# Shaping a minibinder against a uracil DNA glycosylase superfamily protein

Our target, a uracil DNA glycosylase superfamily protein, has this sequence: MSILIVGDDKYPEEGLVTHMTGNDYHFDVAAFIPKDISADIDAFRRIICLIYGTDKAKNQIESWTTNESSGVDVAVDILEEKHVMLVNKTNNCWKIKKFLKDNPNYKTVILLGNKAYKLKETLDKLSIDITILSYPHPSERSGDSIYWRDIDYIHKVSKYNKIEDLEKVFRIGRK

We start from this 64-residue minibinder: MSEEQIEALLEQWREAVESRDPERIFQMLVQLIVLADENGDPRLKAAKVHAREALRALYREKRR

This is the structural model for those sequences.
């Protein structure tokens, strides 16, 4: 099962996507992946905890650091090992729609953050069979939870899905 | 997958790499990852490795 995770806006100083775009290629993957993967960036660590599990995330990041992996290497490893594609929402609405139509095995779309959430209406109008889940952005300052906000908060906000839904997506076939 | 489907995909992959367009190579890599996992054909796995290396090479070329 393949998963598309959509983040907020692309930032010029953050993430591999910015570097790839700055190379004059339309290379818009690697949301959440920082320029320096060893820099202990909360959003990156939290995404890796979600995808690889809290028990394996530290070792995975250390492996990429030791191997001097580029952001492309990290993004492709996540895609190959976990079937997770990471994109930013900014300026990619049509590309995300095209991606989902061209890749029907991506049946789950996870929207992380308020800007990514705005894509939900567009995706709901597509004639494709996908499940759309929405949660807070992993850069938020919520403590030690792998969901970066406490569960009670998430369940009070009507636009967010239940945490059980997210756990179901990442626990099946994860290990 | 039929032999005809595999051969068509391999040709698309070759064209994408020759184009040096990282978006085309990445789109083919996404398909190759899924298809190679679903099919044990060694040609698909080899194509996946080559697509990954092509992306890595383009990225390193631009960082310099």
């Amino acid at each position: 099962m393949s998963i598309l995770i959509v983040g907020d806006d692309k930032y010029p100083e953050e993430g591999l996507v910015t570097h790839m775009t700055g190379n004059d290629y339309h290379f818009d993957v690697a949301a959440f992946i920082p320029k320096d993967i060893s820099a202990d960036i909360d959003a990156f660590r939290r995404i890796i905890c979600l995808i690889y599990g809290t028990d394996k995330a530290k070792n995975q990041i250390e492996s990429w650091t030791t191997n001097e992996s580029s952001g492309v290497d990290v993004a492709v490893d996540i895609l190959e090992e976990k079937h997770v594609m990471l994109v930013n929402k900014t300026n990619n609405c049509w590309k995300i729609k095209k991606f989902l139509k061209d890749n029907p095995n991506y049946k789950t779309v996870i929207l992380l953050g308020n800007k990514a959430y705005k894509l939900k209406e567009t995706l709901d109008k597509l004639s494709i069979d996908i499940t759309i889940l929405s949660y807070p952005h992993p850069s938020e300052r919520s403590g030690d939870s792998i969901y970066w906000r406490d569960i009670d908060y998430i369940h009070k906000v009507s636009k967010y899905n239940k945490i059980e839904d997210l756990e179901k997506v990442f626990r099946i076939g994860r290990k | 997958m039929s032999e005809e489907q595999i051969e068509a995909l391999l040709e698309q992959w070759r064209e994408a790499v020759e184009s040096r367009d990282p978006e085309r190579i990445f789109q083919m890599l996404v398909q190759l990852i899924v298809l190679a996992d679903e099919n044990g054909d060694p040609r698909l796995k080899a194509a996946k490795v080559h697509a990954r290396e092509a992306l890595r090479a383009l990225y390193r070329e631009k960082r310099r």

The site combines a target helix, bearing Asp73, Val76, Leu79 and Glu80, with the strand residue Met85 and nearby loops. The binder's second helix lies across this largely greasy surface, while its third offers Arg52 and Arg56 to the acidic residues. All the structures and binding outcomes we discuss are computed, not measured. We compare each mutant with the reference, meaning the best design so far.

## 1. Gln27→Phe

The Gln27→Phe mutant is predicted to be a worse binder than the starting design. This glutamine, on the binder's second helix, has no steady target contact. With phenylalanine there, no reliable pose emerges, so contacts cannot tell us why.

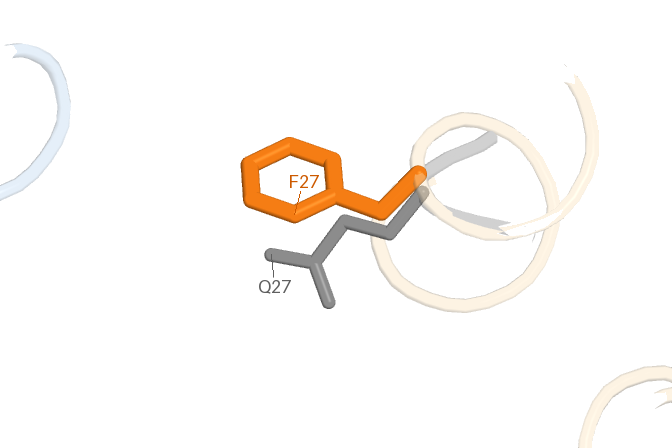
Gln27→Phe laid onto the earlier pose, with the old side chain gray and the new one orange; target residues, blue in these close-ups, are too distant to appear. Dashes in these pictures mark polar contacts in a single prediction; some don't hold up in repeat predictions, and the text doesn't count them.

## 2. Arg52→Lys

When Arg52→Lys is introduced into the third helix, predicted binding is essentially unchanged. Arginine forms salt bridges with the target's Asp73, Asp77 and Glu80. Lysine keeps only the Glu80 bridge, along with packing against Val76, so the wider network seems dispensable. We keep arginine.

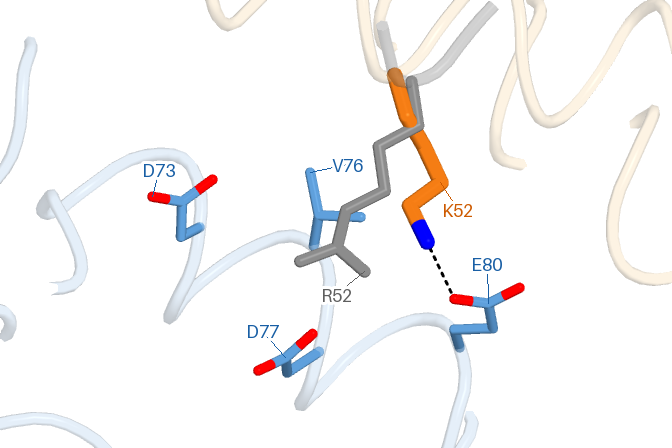
Arg52→Lys with target Asp73, Val76, Asp77 and Glu80.

## 3. Phe26→His

Our calculations indicate that Phe26→His disfavors complex formation. The phenylalanine, on the second helix, nestles among the target's Phe27, Val29, Leu79 and Met85, whereas the mutant cannot be placed with confidence. A smaller, more polar ring probably suits that greasy patch poorly.

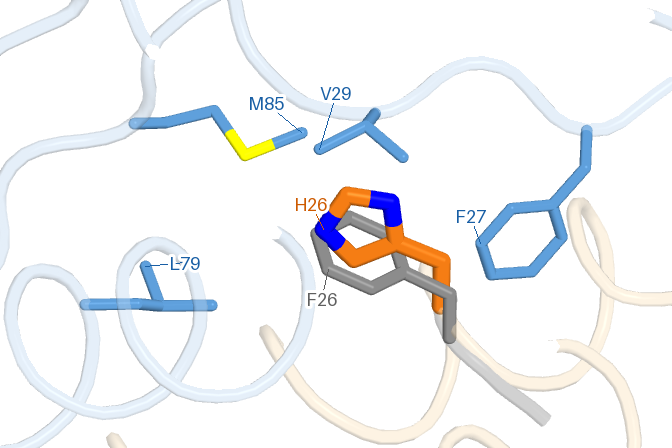
Phe26→His with target Phe27, Val29, Leu79 and Met85.

## 4. Phe26→Tyr and Asn39→Tyr

Judged against the reference, Phe26→Tyr with Asn39→Tyr confers no real change in predicted binding. Tyr26 still meets the target's Val29 and Met85, and touches Ala75 in place of Phe27 and Leu79. Keeping a six-membered ring may be what matters. Binder position 39, in a loop, has no steady contact either way. Neither swap is retained.

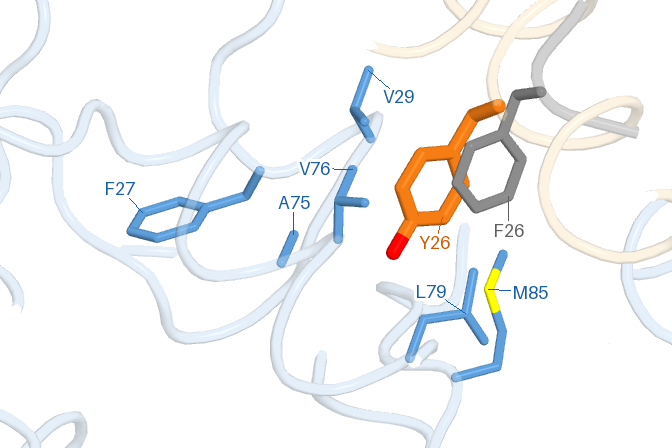
Phe26→Tyr with target Phe27, Val29, Ala75, Val76, Leu79 and Met85.

## 5. Pro22→Phe and Val30→Gly

The mutant carrying Pro22→Phe and Val30→Gly is expected to bind more avidly than the reference. Both swaps lie in the second helix, and the pose shifts. Where proline touched the target's Phe27, the new ring rests on its Val29 and Val72. Glycine gives up valine's packing on target Phe99 and Tyr106, but hydrogen-bonds to Tyr106 through its backbone.

Notice that the binder's Gln27 now reaches Phe99. Losing a side chain may let the helix settle differently, though we cannot separate the two swaps. This becomes our reference.

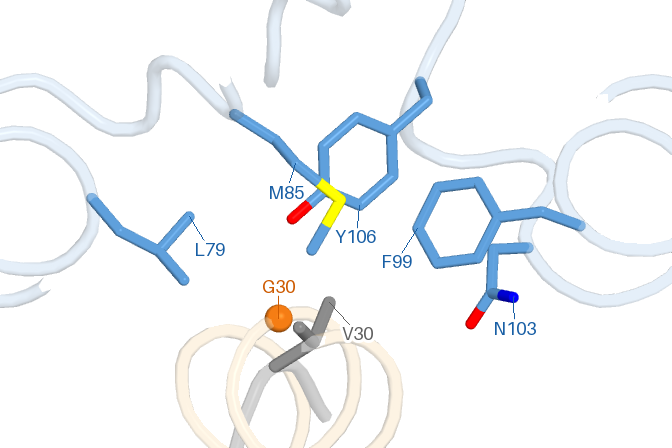
Val30→Gly with target Leu79, Met85, Phe99, Asn103 and Tyr106.

## 6. Ile33→Val

The Ile33→Val mutant is modelled as a better binder than the reference. Farther along the second helix, isoleucine touches the target's Leu79, Glu80 and His83; valine keeps Leu79 and Glu80. No new contact explains the gain, although a shorter side chain may fit more comfortably. We carry Val33 forward.

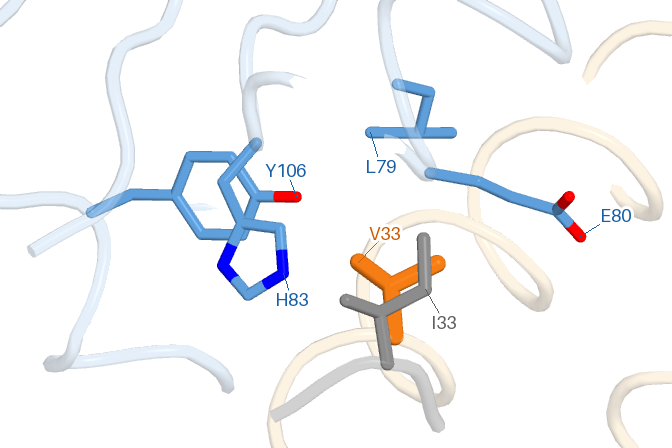
Ile33→Val with target Leu79, Glu80, His83 and Tyr106.

## 7. Phe26→Leu

When Phe26→Leu enters the reference, predicted binding is greatly weakened. The ring lies against the target's Ala75, Leu79 and Met85, while leucine reaches only Val29. Being hydrophobic is apparently not enough here: the patch seems to need a broad aromatic face.

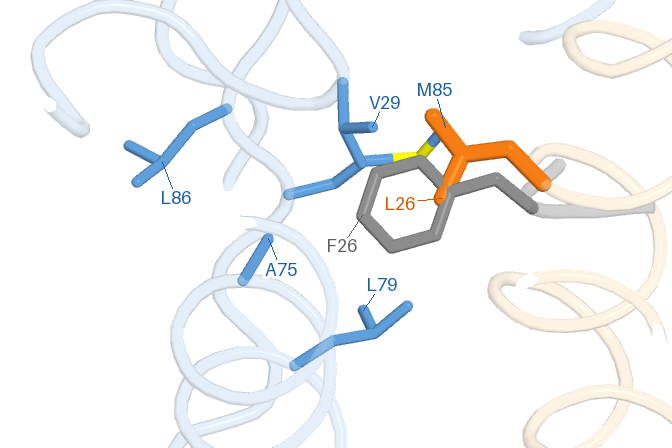
Phe26→Leu with target Val29, Ala75, Leu79, Met85 and Leu86.

## 8. Glu23→Asn, Phe26→Glu and Arg56→Lys

Our calculations indicate that combining Glu23→Asn, Phe26→Glu and Arg56→Lys strongly disfavors the complex. In the reference, Glu23 hydrogen-bonds to target Asn92, Phe26 covers the greasy patch, and Arg56 pairs with target Asp73. The mutant has no dependable pose. A charge replacing the ring is our likeliest suspect, but this mutant does not isolate it.

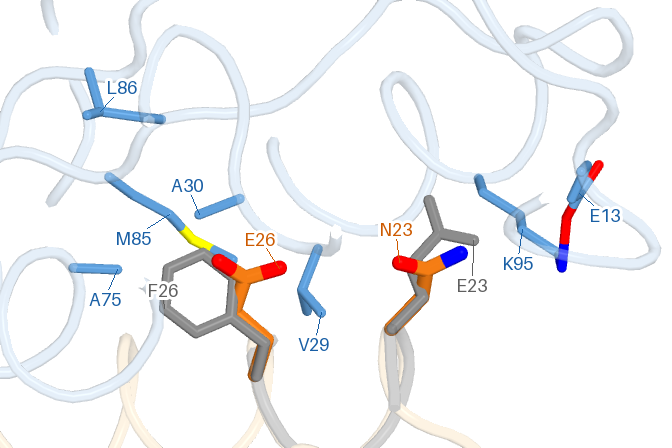
Phe26→Glu and Glu23→Asn with target Glu13, Val29, Ala30, Ala75, Met85, Leu86 and Lys95.

## 9. Leu29→Ile and Lys48→Phe

Against the reference, Leu29→Ile with Lys48→Phe confers diminished binding in the model. Isoleucine keeps leucine's partners, target Val76 and Leu79. On the third helix, Lys48 only grazes target Glu80, while phenylalanine packs against it and Val76. The contacts don't explain the loss, though a greasy ring may be a poor neighbor for a carboxylate. We keep neither swap.

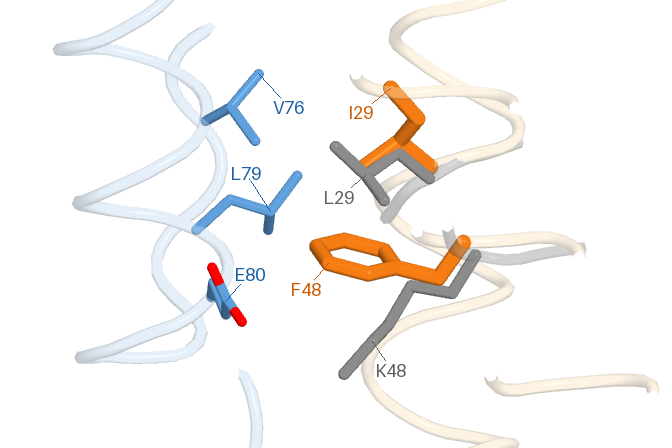
Leu29→Ile and Lys48→Phe with target Val76, Leu79 and Glu80.

## 10. Gln31→His, Leu55→Trp and Lys62→Met

With Gln31→His, Leu55→Trp and Lys62→Met, the mutant is predicted to bind far less avidly than the reference. Histidine preserves glutamine's hydrogen bond to target Asn103, and methionine loses only a glancing touch on target Tyr25.

On the third helix, Leu55 hardly reaches the target, but tryptophan presses on its Val29, Val72, Ala75 and Val76. Meanwhile, the binder's Phe26 loses Ala75 and Leu79. The bulky indole may be crowding it out, although we never see that swap alone.

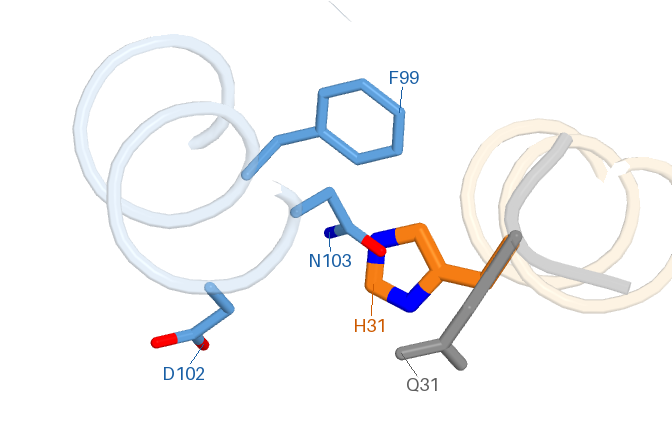
Gln31→His with target Phe99, Asp102 and Asn103.

## 11. Gln27→Phe, Leu29→Phe and Arg56→Lys

The mutant combining Gln27→Phe, Leu29→Phe and Arg56→Lys is computed to be a better binder than the reference. Gln27 touches the target's Met85 and Phe99; the ring keeps these and extends to Val87, Lys95 and Ile96. The binder's Phe29 adds target Glu80 to Val76 and Leu79, and Lys56 preserves the salt bridge to Asp73.

Recall that Gln27→Phe alone was unfavorable in the starting design. The shifted pose may now give the ring somewhere to sit, though the credit belongs to the trio. This is our new reference.

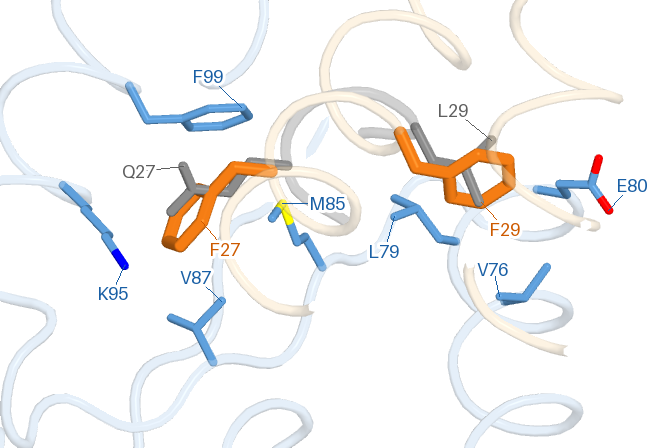
Gln27→Phe and Leu29→Phe with target Val76, Leu79, Glu80, Met85, Val87, Lys95 and Phe99.

## 12. Phe27→Asp, Phe29→Met and Arg52→His

When Phe27→Asp, Phe29→Met and Arg52→His go in together, modelled binding is sharply weakened. Of the rings' target partners, aspartate retains only Phe99 and methionine only Val76. Histidine trades the Glu80 salt bridge for a hydrogen bond to Asp73. Lost hydrophobic packing is a plausible cause, but we cannot apportion it among the swaps.

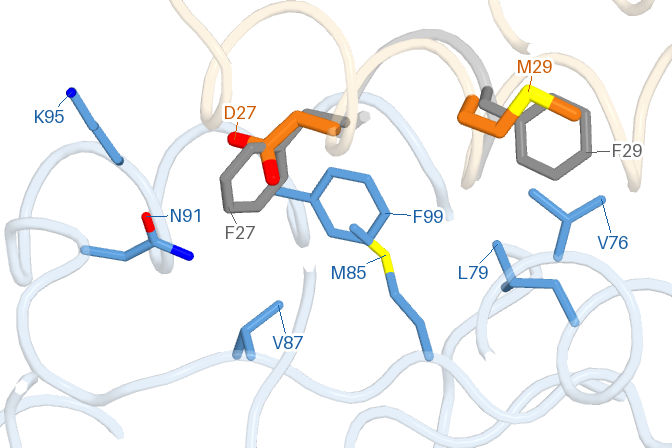
Phe27→Asp and Phe29→Met with target Val76, Leu79, Met85, Val87, Asn91, Lys95 and Phe99.

## 13. Phe26→Glu

Our calculations indicate that Phe26→Glu, on its own, strongly disfavors complex formation. The ring spans the target's Val29, Ala75, Leu79 and Met85; glutamate holds only Met85. New salt bridges to target Lys10 and Lys95 appear elsewhere, but apparently cannot make up for an acid in this nonpolar patch.

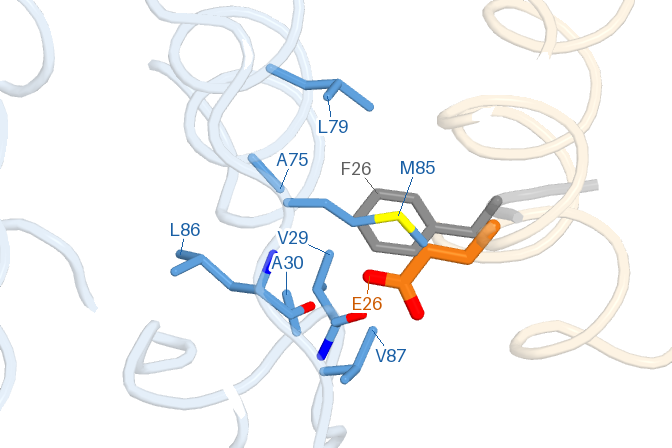
Phe26→Glu with target Val29, Ala30, Ala75, Leu79, Met85, Leu86 and Val87.

## 14. Gln31→Arg and Val34→Pro

Compared with the reference, Gln31→Arg with Val34→Pro confers no appreciable change in predicted binding. Arginine adds a hydrogen bond to target Asn103, while proline only brushes the Asn105 and Tyr106 that valine packs against. This end of the second helix may be forgiving, or the effects may cancel. The reference stands.

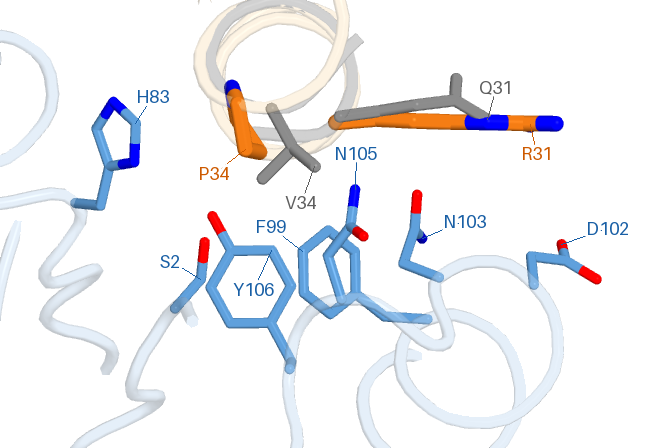
Val34→Pro and Gln31→Arg with target Ser2, His83, Phe99, Asp102, Asn103, Asn105 and Tyr106.

## 15. Arg52→Lys

In this background, the Arg52→Lys mutant is expected to bind about as well as the reference. Both side chains lie on target Val76 and pair with Glu80, so either long, positive residue seems to serve. Arginine stays.

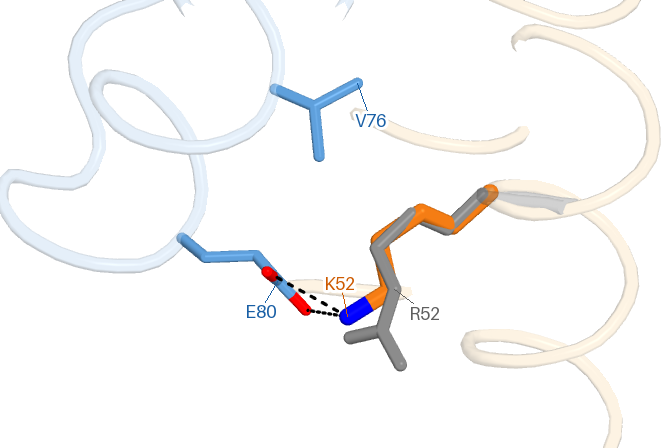
Arg52→Lys with target Val76 and Glu80.

## 16. Ala8→Lys, Arg24→Asp and Arg52→Lys

The mutant with Ala8→Lys, Arg24→Asp and Arg52→Lys is predicted to be about as good a binder as the reference. Position 8, on the first helix, makes no steady contact, and Lys52 behaves as before. Unlike arginine, Asp24 forms a salt bridge with target Lys95, as the binder's Asp21 now does. Such peripheral pairs may gain little over contact with water. We retain none of these swaps.

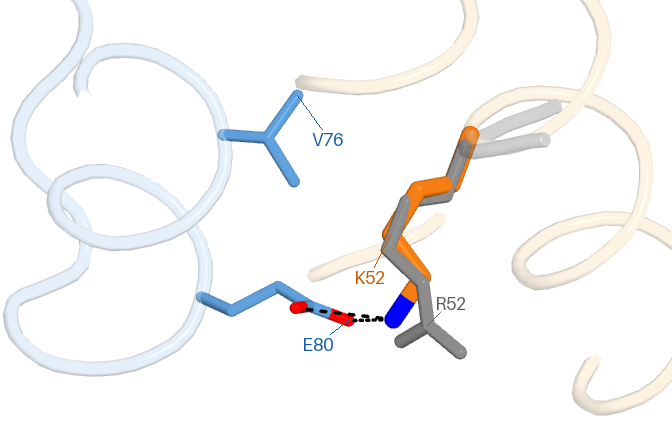
Arg52→Lys with target Val76 and Glu80.

## What this target wants

Our best design is mutant 11, predicted to bind far better than the start, with a confidently modelled interface. It carries Pro22→Phe, Gln27→Phe, Leu29→Phe, Val30→Gly, Ile33→Val and Arg56→Lys.

Here is its sequence: MSEEQIEALLEQWREAVESRDFERIFFMFGQLVVLADENGDPRLKAAKVHAREALKALYREKRR

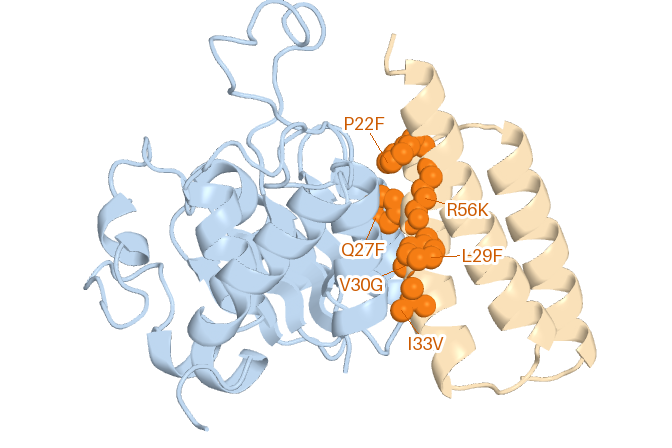
The final complex, with the target pale blue, the binder pale orange, and side chains that differ from the start as orange spheres.

The predictions favor an aromatic face on the binder's second helix. Position 26 has the clearest need: a six-membered ring against the target's Val29, Ala75, Leu79 and Met85. Around it, Phe22 reaches target Val72, Phe27 lies between Met85 and Phe99, and Phe29 covers Val76 and Leu79. Small residues complete the face, with Gly30 beside target Tyr106 and Val33 against Leu79. Of the adopted swaps, only Val33 is tested alone with a gain, and the binder's Phe27 appears to depend on its context.

On the third helix, the models favor keeping positive side chains at 48, 52 and 56, facing the target's Glu80 and Asp73, with lysine or arginine equally suitable at 52. They argue against histidine, leucine or glutamate at binder position 26 and, more tentatively, against an acid at 27, a ring at 48 or great bulk at 55.